A minibinder against the mimivirus ubiquitin-conjugating enzyme R521

The binder covered a stretch of beta sheet, with its neighbouring loops and helical surface, on the UBC core domain of the probable ubiquitin-conjugating enzyme E2 R521 from Acanthamoeba polyphaga mimivirus. All structures and binding outcomes described here were computed predictions, not measurements.

The target sequence was: AISRELLSHSKNLPVEYGSSIYYRYSPENIRYHEFIITGPEDSPYDSGCFHFRMYNPSAYPNTSPFVSMTTTGHGSVRFNPNLYADGKVCLSILGTWRGQAGESWIPGVSSMLQVMISIQSLVLISEPYFNEPGYESSRGTDKGNKLSTEYNQKVRFNCMKWAM

The starting binder, 80 residues long, was: MRSLLSRLARRYGFIIAVPRGDVEIHIVPQPDAEEALLEIARSYTPRERRQFARALLILAGGPPRMSVEEAYEDIERLLR

The two are predicted to dock like this:
Amino acid sequence: AISRELLSHSKNLPVEYGSSIYYRYSPENIRYHEFIITGPEDSPYDSGCFHFRMYNPSAYPNTSPFVSMTTTGHGSVRFNPNLYADGKVCLSILGTWRGQAGESWIPGVSSMLQVMISIQSLVLISEPYFNEPGYESSRGTDKGNKLSTEYNQKVRFNCMKWAM
Amino acid sequence: MRSLLSRLARRYGFIIAVPRGDVEIHIVPQPDAEEALLEIARSYTPRERRQFARALLILAGGPPRMSVEEAYEDIERLLR
């Protein structure tokens, strides 16, 4: 019953095919969570395993959880405009991004699962180049398309090197 | 061997998997966790199983002392 309710709900979520989320928590450390999102097939992240840590502060769920990424090539790789090389994850739902995508954290409504799905659907996407503020206006132009392709080549290389 | 899957099952409360296009939530209590993880693996292609093996090694934490390839082969062996 519970799984079917979640399955019905998930059919309306922007979950990319070829991508999975693996999550765990420890009863001894209930504020600490970890998850891995695998890269979607139609993206430069294809087959990559991207590892994240998530922490629920004492004010949770009145405030969003803290999330950091560990798959950063020892601090040398920025896999997406929203995924800094130091591990910072920028999303509206986390309160760390004022960009065009995503909704802010809503106490009592937003959840850790929605955070994980937001990374899967809004960050690990086919054209990450356009997530940078100011770059989306070049979408569809020859220059924007070329820069997006070059961006994907760099992400693909680092994915194979550090996430596969 | 008492496999990577069995050791993970004994150390963690549950693992949630959200596969392609669908949400799949697995509550994996000890001692049934190994069987549940194998059932998840059985639903995967070889490519997905390799990704799964890597994910499990990362989530295991600590020093599992096993390569991704070794973990993948363990899963394949258990599925036969």

At the outset, F14, I16, A17 and V18 of the binder's first strand lay against target residues I21 to Y25. Its third helix covered target Y22, I36 and nearby residues, and ended in L59 beside target R24. Each design was made from the current lead, the best binder so far, and compared with it.

The binder was first altered by V23T, and its predicted grip stayed about as it was. This loop residue traded packing against target S10 for target V15, while a backbone hydrogen bond appeared between binder G13 and target Y25. The change was not kept.

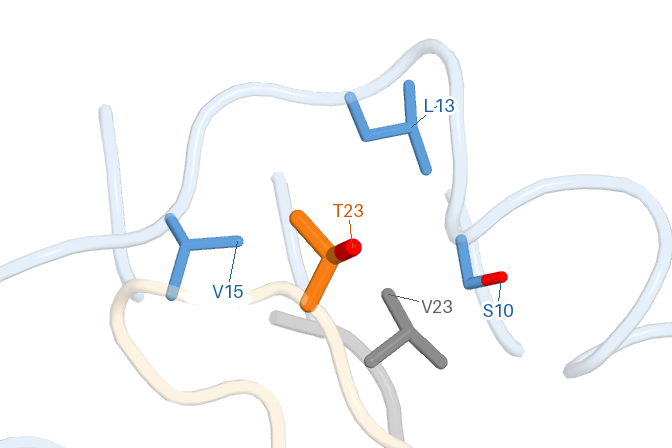
V23T beside target S10, L13 and V15, with the old side chain gray, the new one orange and target residues blue. Here and below, any dashes link polar atoms that lie close in one sampled model; a bond that most other predictions lack is treated as absent in the text.

The binder was changed by G21Y and R47T, and what followed was impaired predicted binding. Loop residue G21 had only grazed target V15, whereas R47, in the third helix, had formed salt bridges with target E41 and D46 and a hydrogen bond with S47. No reliable pose emerged. Removing a positive charge from an acidic patch was a plausible cause, though the bulky tyrosine could also have contributed.

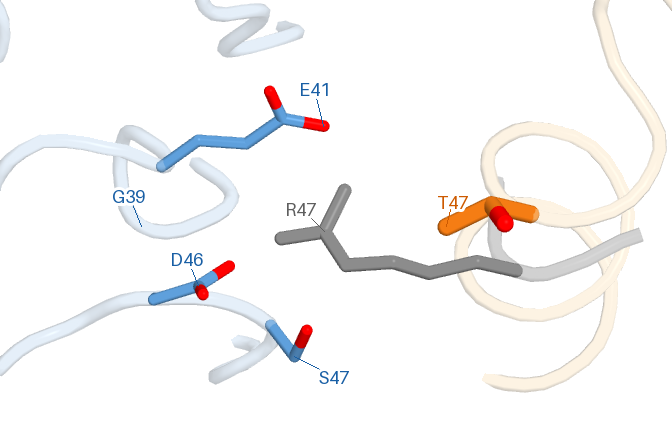
R47T with target E41, D46 and S47.

Consider I16D, which tended to worsen modelled binding. The isoleucine, on the first strand, had rested against target Y23; with aspartate, the binder could not be placed with confidence. A carboxylate is costly to strip of water and probably made a poor partner for the aromatic ring.

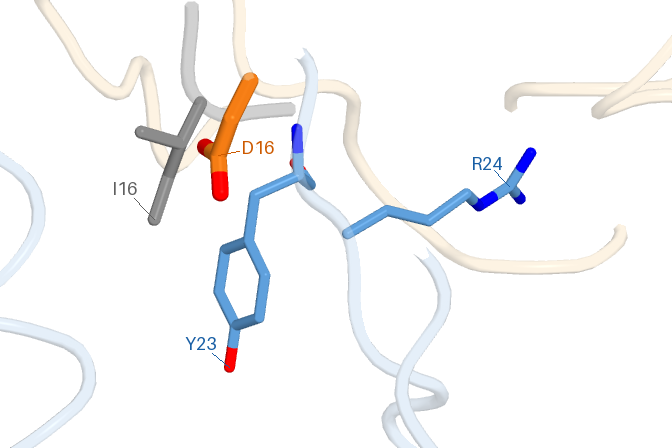
I16D with target Y23 and R24.

The model indicated that Y12F slightly strengthened the interface. Either ring, in the loop before the first strand, lay against target R24, so that contact did not require the hydroxyl. The contacts did not explain the small gain. This design became the current lead.

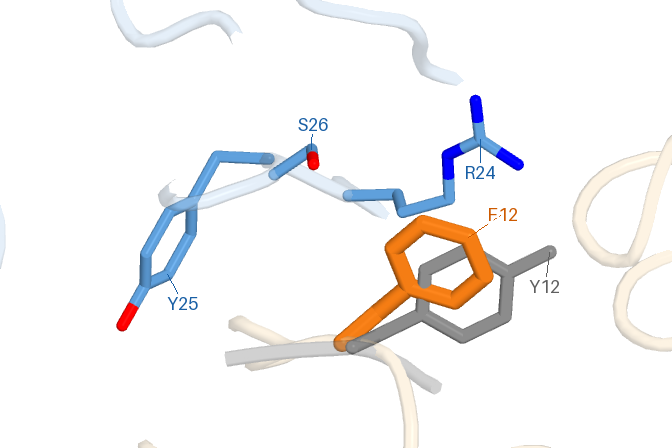
Y12F with target R24, Y25 and S26.

As far as predicted binding went, V18D was detrimental. In the current lead this strand valine only brushed target S20, yet aspartate left the complex without a dependable pose. Aspartate's low preference for beta strands may have mattered more than the lost contact.

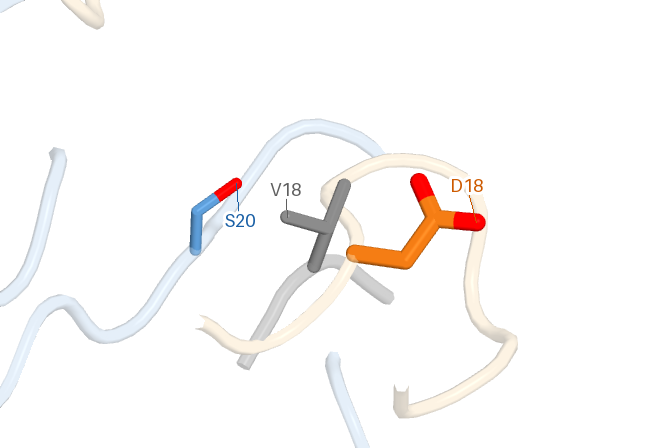
V18D with target S20.

The binder was altered by A17I and E48R, leaving its computed grip much the same. Strand residue 17 kept its backbone hydrogen bond to target I21 and added packing against S20 and Y22. In the third helix, E48 had lacked a steady partner, while arginine hydrogen-bonded to target S20 and the backbone of target V15 and Y17. The pose shifted, the new contacts brought no net benefit, and the pair was set aside.

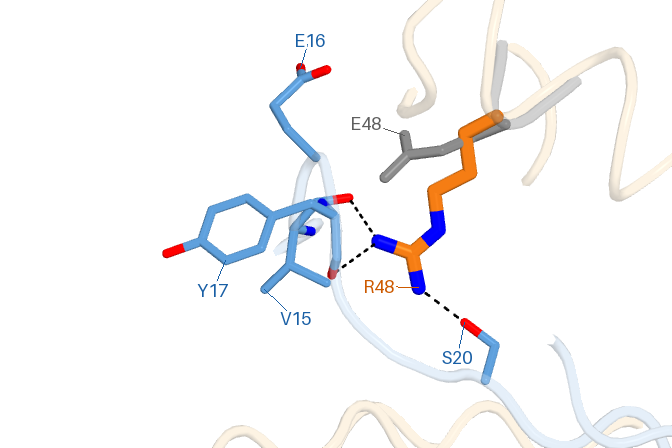
E48R with target V15, E16, Y17 and S20.

Changing the binder by A17S had no net effect on predicted binding. Alanine had made the backbone hydrogen bond to target I21, whereas serine merely skimmed target S20 and I21. A new salt bridge from binder R10 to target E28 may have compensated. Alanine stayed.

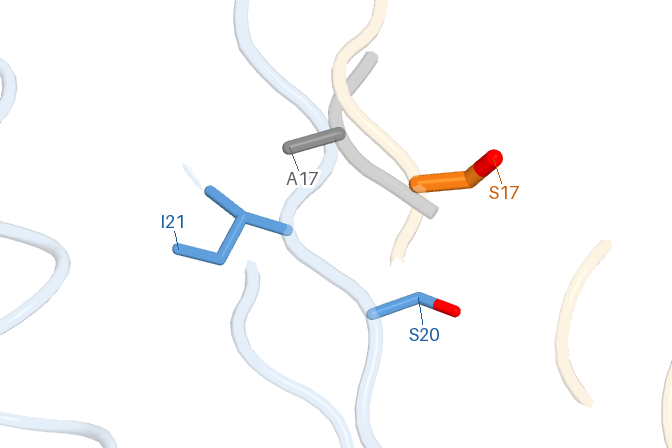
A17S with target S20 and I21.

Next came I25L with Y44L, which tended to leave modelled binding alone. Residue 25, on the second strand, moved from target L6 and S10 to target L113, and so still had a nonpolar partner. Loop residue 44 lost its hydrogen bond to target Y22, which therefore seemed dispensable in this pairing. Neither change was retained.

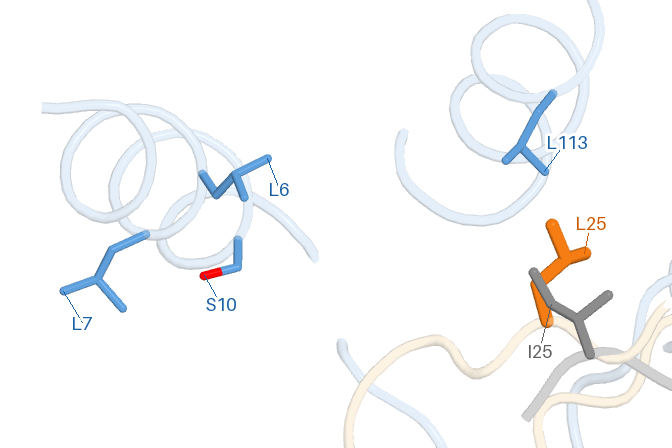
I25L with target L6, L7, S10 and L113.

According to the model, V18L with V23Y slightly strengthened the interface. Leucine, like valine, hardly reached target S20. In the binder's loop, V23 had touched target L13, and the larger tyrosine lay against target S10 and V15. The ring may have covered that surface better, but the two changes were not tested separately. Both entered the current lead.

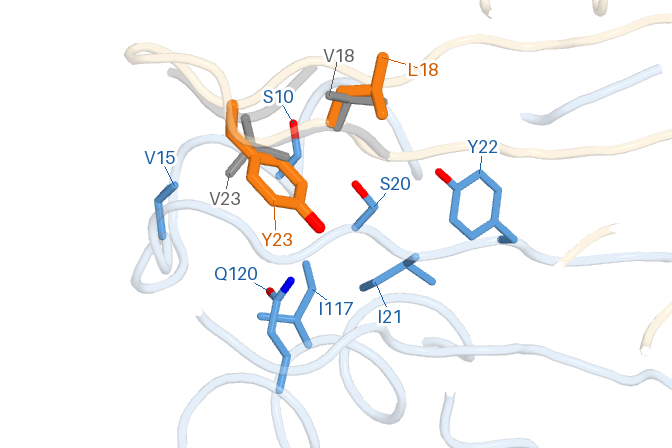
V23Y and V18L with target residues including S10, V15, S20 and Q120.

For predicted binding to the target, L18W was neutral. Leucine had glanced off target S20, and even the large indole made only marginal contact with target E16, S19 and S20. The position appeared to tolerate hydrophobic bulk without offering a pocket for it. Leucine remained.

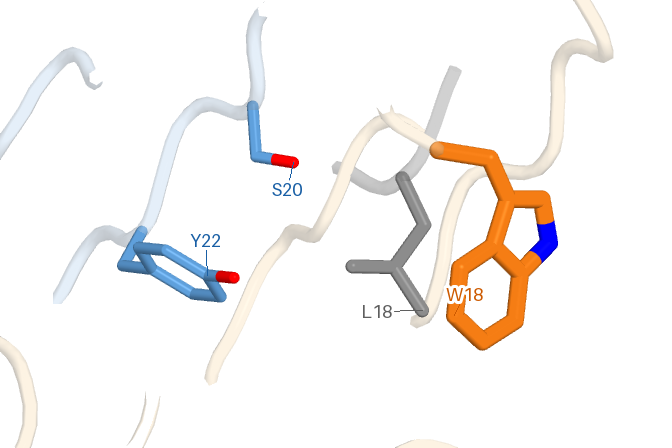
L18W with target S20 and Y22.

The binder was altered by I15Y, and its predicted grip loosened. This first-strand isoleucine had nestled against target I2, L6 and Y23. Tyrosine preserved the backbone pairing with target Y23, reached target H9, S10, L13 and Y25, and hydrogen-bonded to the backbone of target L6 and L7. However, binder F12 lost target S26 and binder A55 lost target I36, suggesting that making room for the ring disturbed the fit elsewhere.

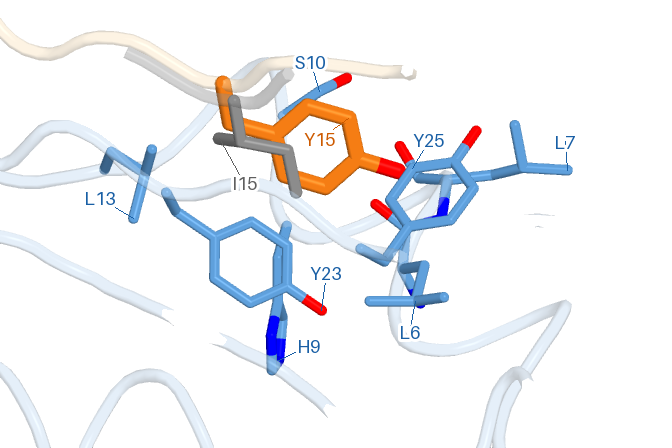
I15Y with target residues including L6, L7, Y23 and Y25.

The first strand was changed by I16L and A17Y, and computed binding was impaired. Residue 16 stayed against target Y22. Tyrosine gained hydrogen bonds to target S20 and Q120 but gave up alanine's backbone pairing with target I21, while binder G13 switched its backbone partner from target Y25 to R24. Disturbed strand pairing was a likely cost, though neither change could be blamed alone.

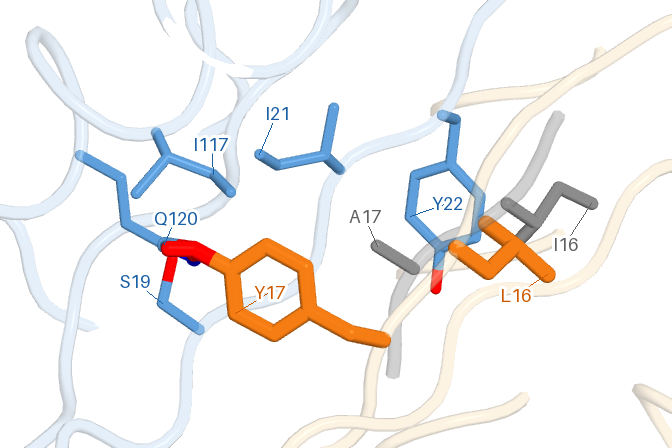
A17Y and I16L with target I21, Y22, I117 and Q120.

Consider F12Y with A17I, which greatly improved modelled binding. In a shifted pose, the restored tyrosine added target Y25 to the R24 and S26 contacts of phenylalanine. Isoleucine kept the backbone bond to target I21 and set its side chain against target I21 and L113, a good match for a hydrophobic, strand-favoring residue. Yet tyrosine had earlier been slightly inferior to phenylalanine, and A17I had brought no gain alongside E48R, so the benefit seemed to depend on context. Both changes passed into the current lead.

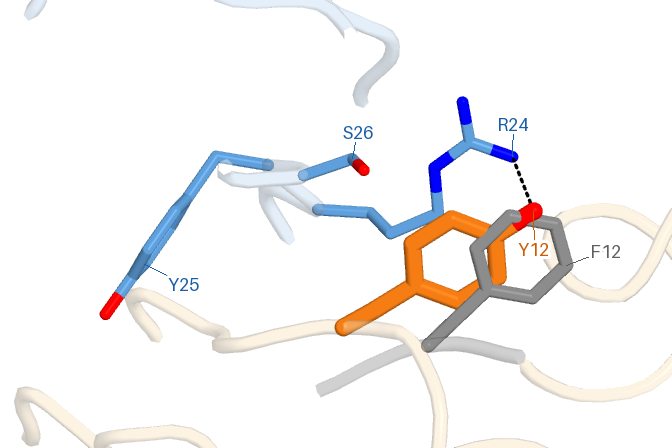
F12Y with target R24, Y25 and S26.

The model indicated that G13M with R20I severely weakened the interface. Glycine, at the start of the first strand, had paired its backbone with target Y25; methionine instead leaned on target P27. Loop residue 20 went from faint contact with target L13 and V15 to packing against G18 and a backbone hydrogen bond with S20. The pose moved, and binder I15 lost its pairing with target Y23. The strand had apparently slipped, though either change could have been responsible.

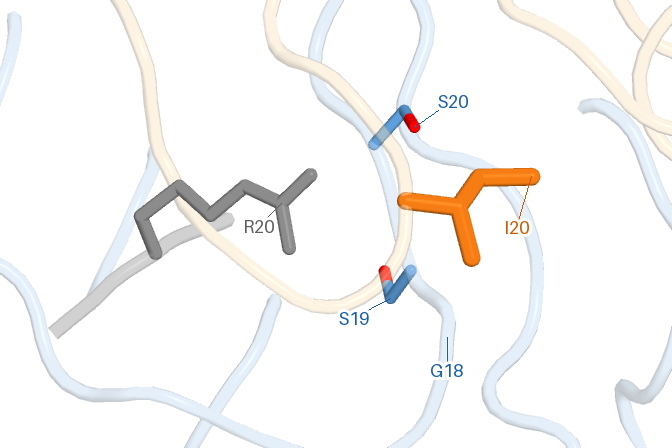
R20I with target G18, S19 and S20.

As far as predicted binding went, Y12W was probably detrimental. Tryptophan retained target R24 and S26 but lacked tyrosine's contact with Y25. The pose shifted and binder R47 lost its salt bridge to target D46, perhaps because the larger ring fitted less neatly. Tyrosine was kept.

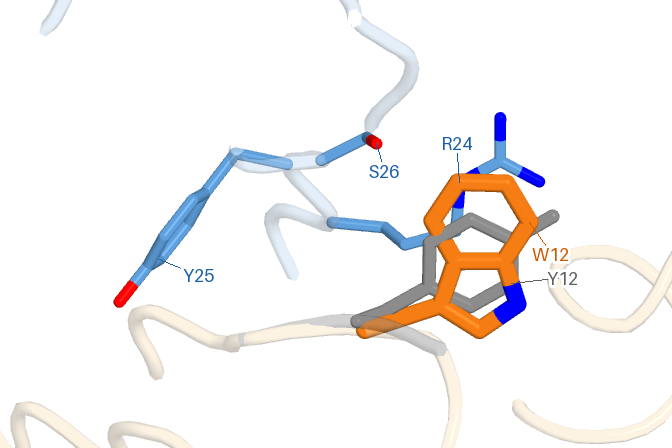
Y12W with target R24, Y25 and S26.

The binder was altered by I15L, and its computed grip loosened sharply. Leucine kept isoleucine's packing and backbone bond with target Y23 and added target L6. But the pose moved, binder Y12 left target Y25 and S26, and binder G13 lost its backbone bond to target Y25. Leucine, like tyrosine before it, lacks a branch at the beta carbon, which may have helped hold this strand in position.

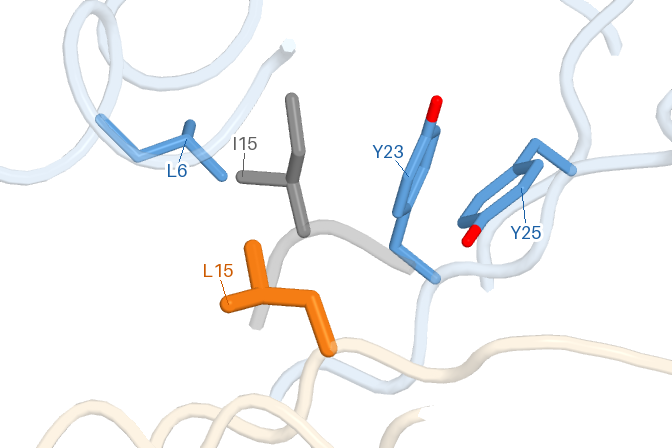
I15L with target L6, Y23 and Y25.

The binder was changed by L56M, and what followed was enhanced predicted binding. This third-helix leucine had made no lasting target contact, whereas methionine reached target Y22. Its long, flexible, sulfur-containing side chain plausibly filled out the packing around that ring. Binder Q30 also gained contact with target P27, and the design became the current lead.

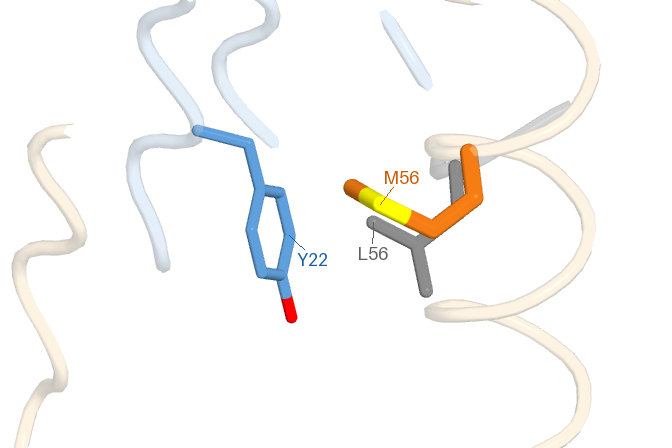
L56M with target Y22.

That design was the best overall, predicted to bind far better than the start and with a confidently modelled interface. It carried A17I, V18L, V23Y and L56M, position 12 having returned to tyrosine.

Its sequence was: MRSLLSRLARRYGFIIILPRGDYEIHIVPQPDAEEALLEIARSYTPRERRQFARAMLILAGGPPRMSVEEAYEDIERLLR

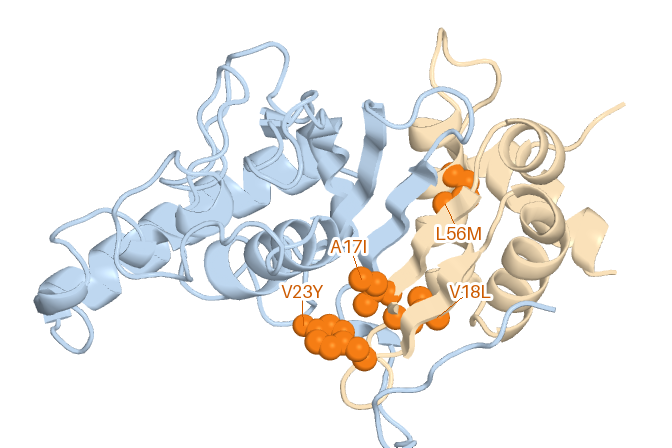
The whole final complex, with the target pale blue, the binder pale orange and side chains that differ from the start as orange spheres.

The predictions favored a binder strand paired with the target's sheet, the backbones of binder G13, I15 and I17 meeting target Y25, Y23 and I21 respectively. They favored isoleucines at binder positions 15 to 17, a nonpolar residue at 18, and a tyrosine-sized ring at 12 across target R24 to S26. Binder Y23, part of a slight gain, finished hydrogen-bonded to target Q120. On the third helix, the preferred design set nonpolar F52, A55, M56, I58 and L59 over the patch around target Y22 and I36, and retained arginine at 47.

The predictions disfavored aspartate at binder positions 16 and 18, leucine or tyrosine at 15, and probably tryptophan at 12, along with the pairs G21Y and R47T, I16L and A17Y, and G13M and R20I. Added packing was favored when it left the strand pairing and the rest of the interface in place.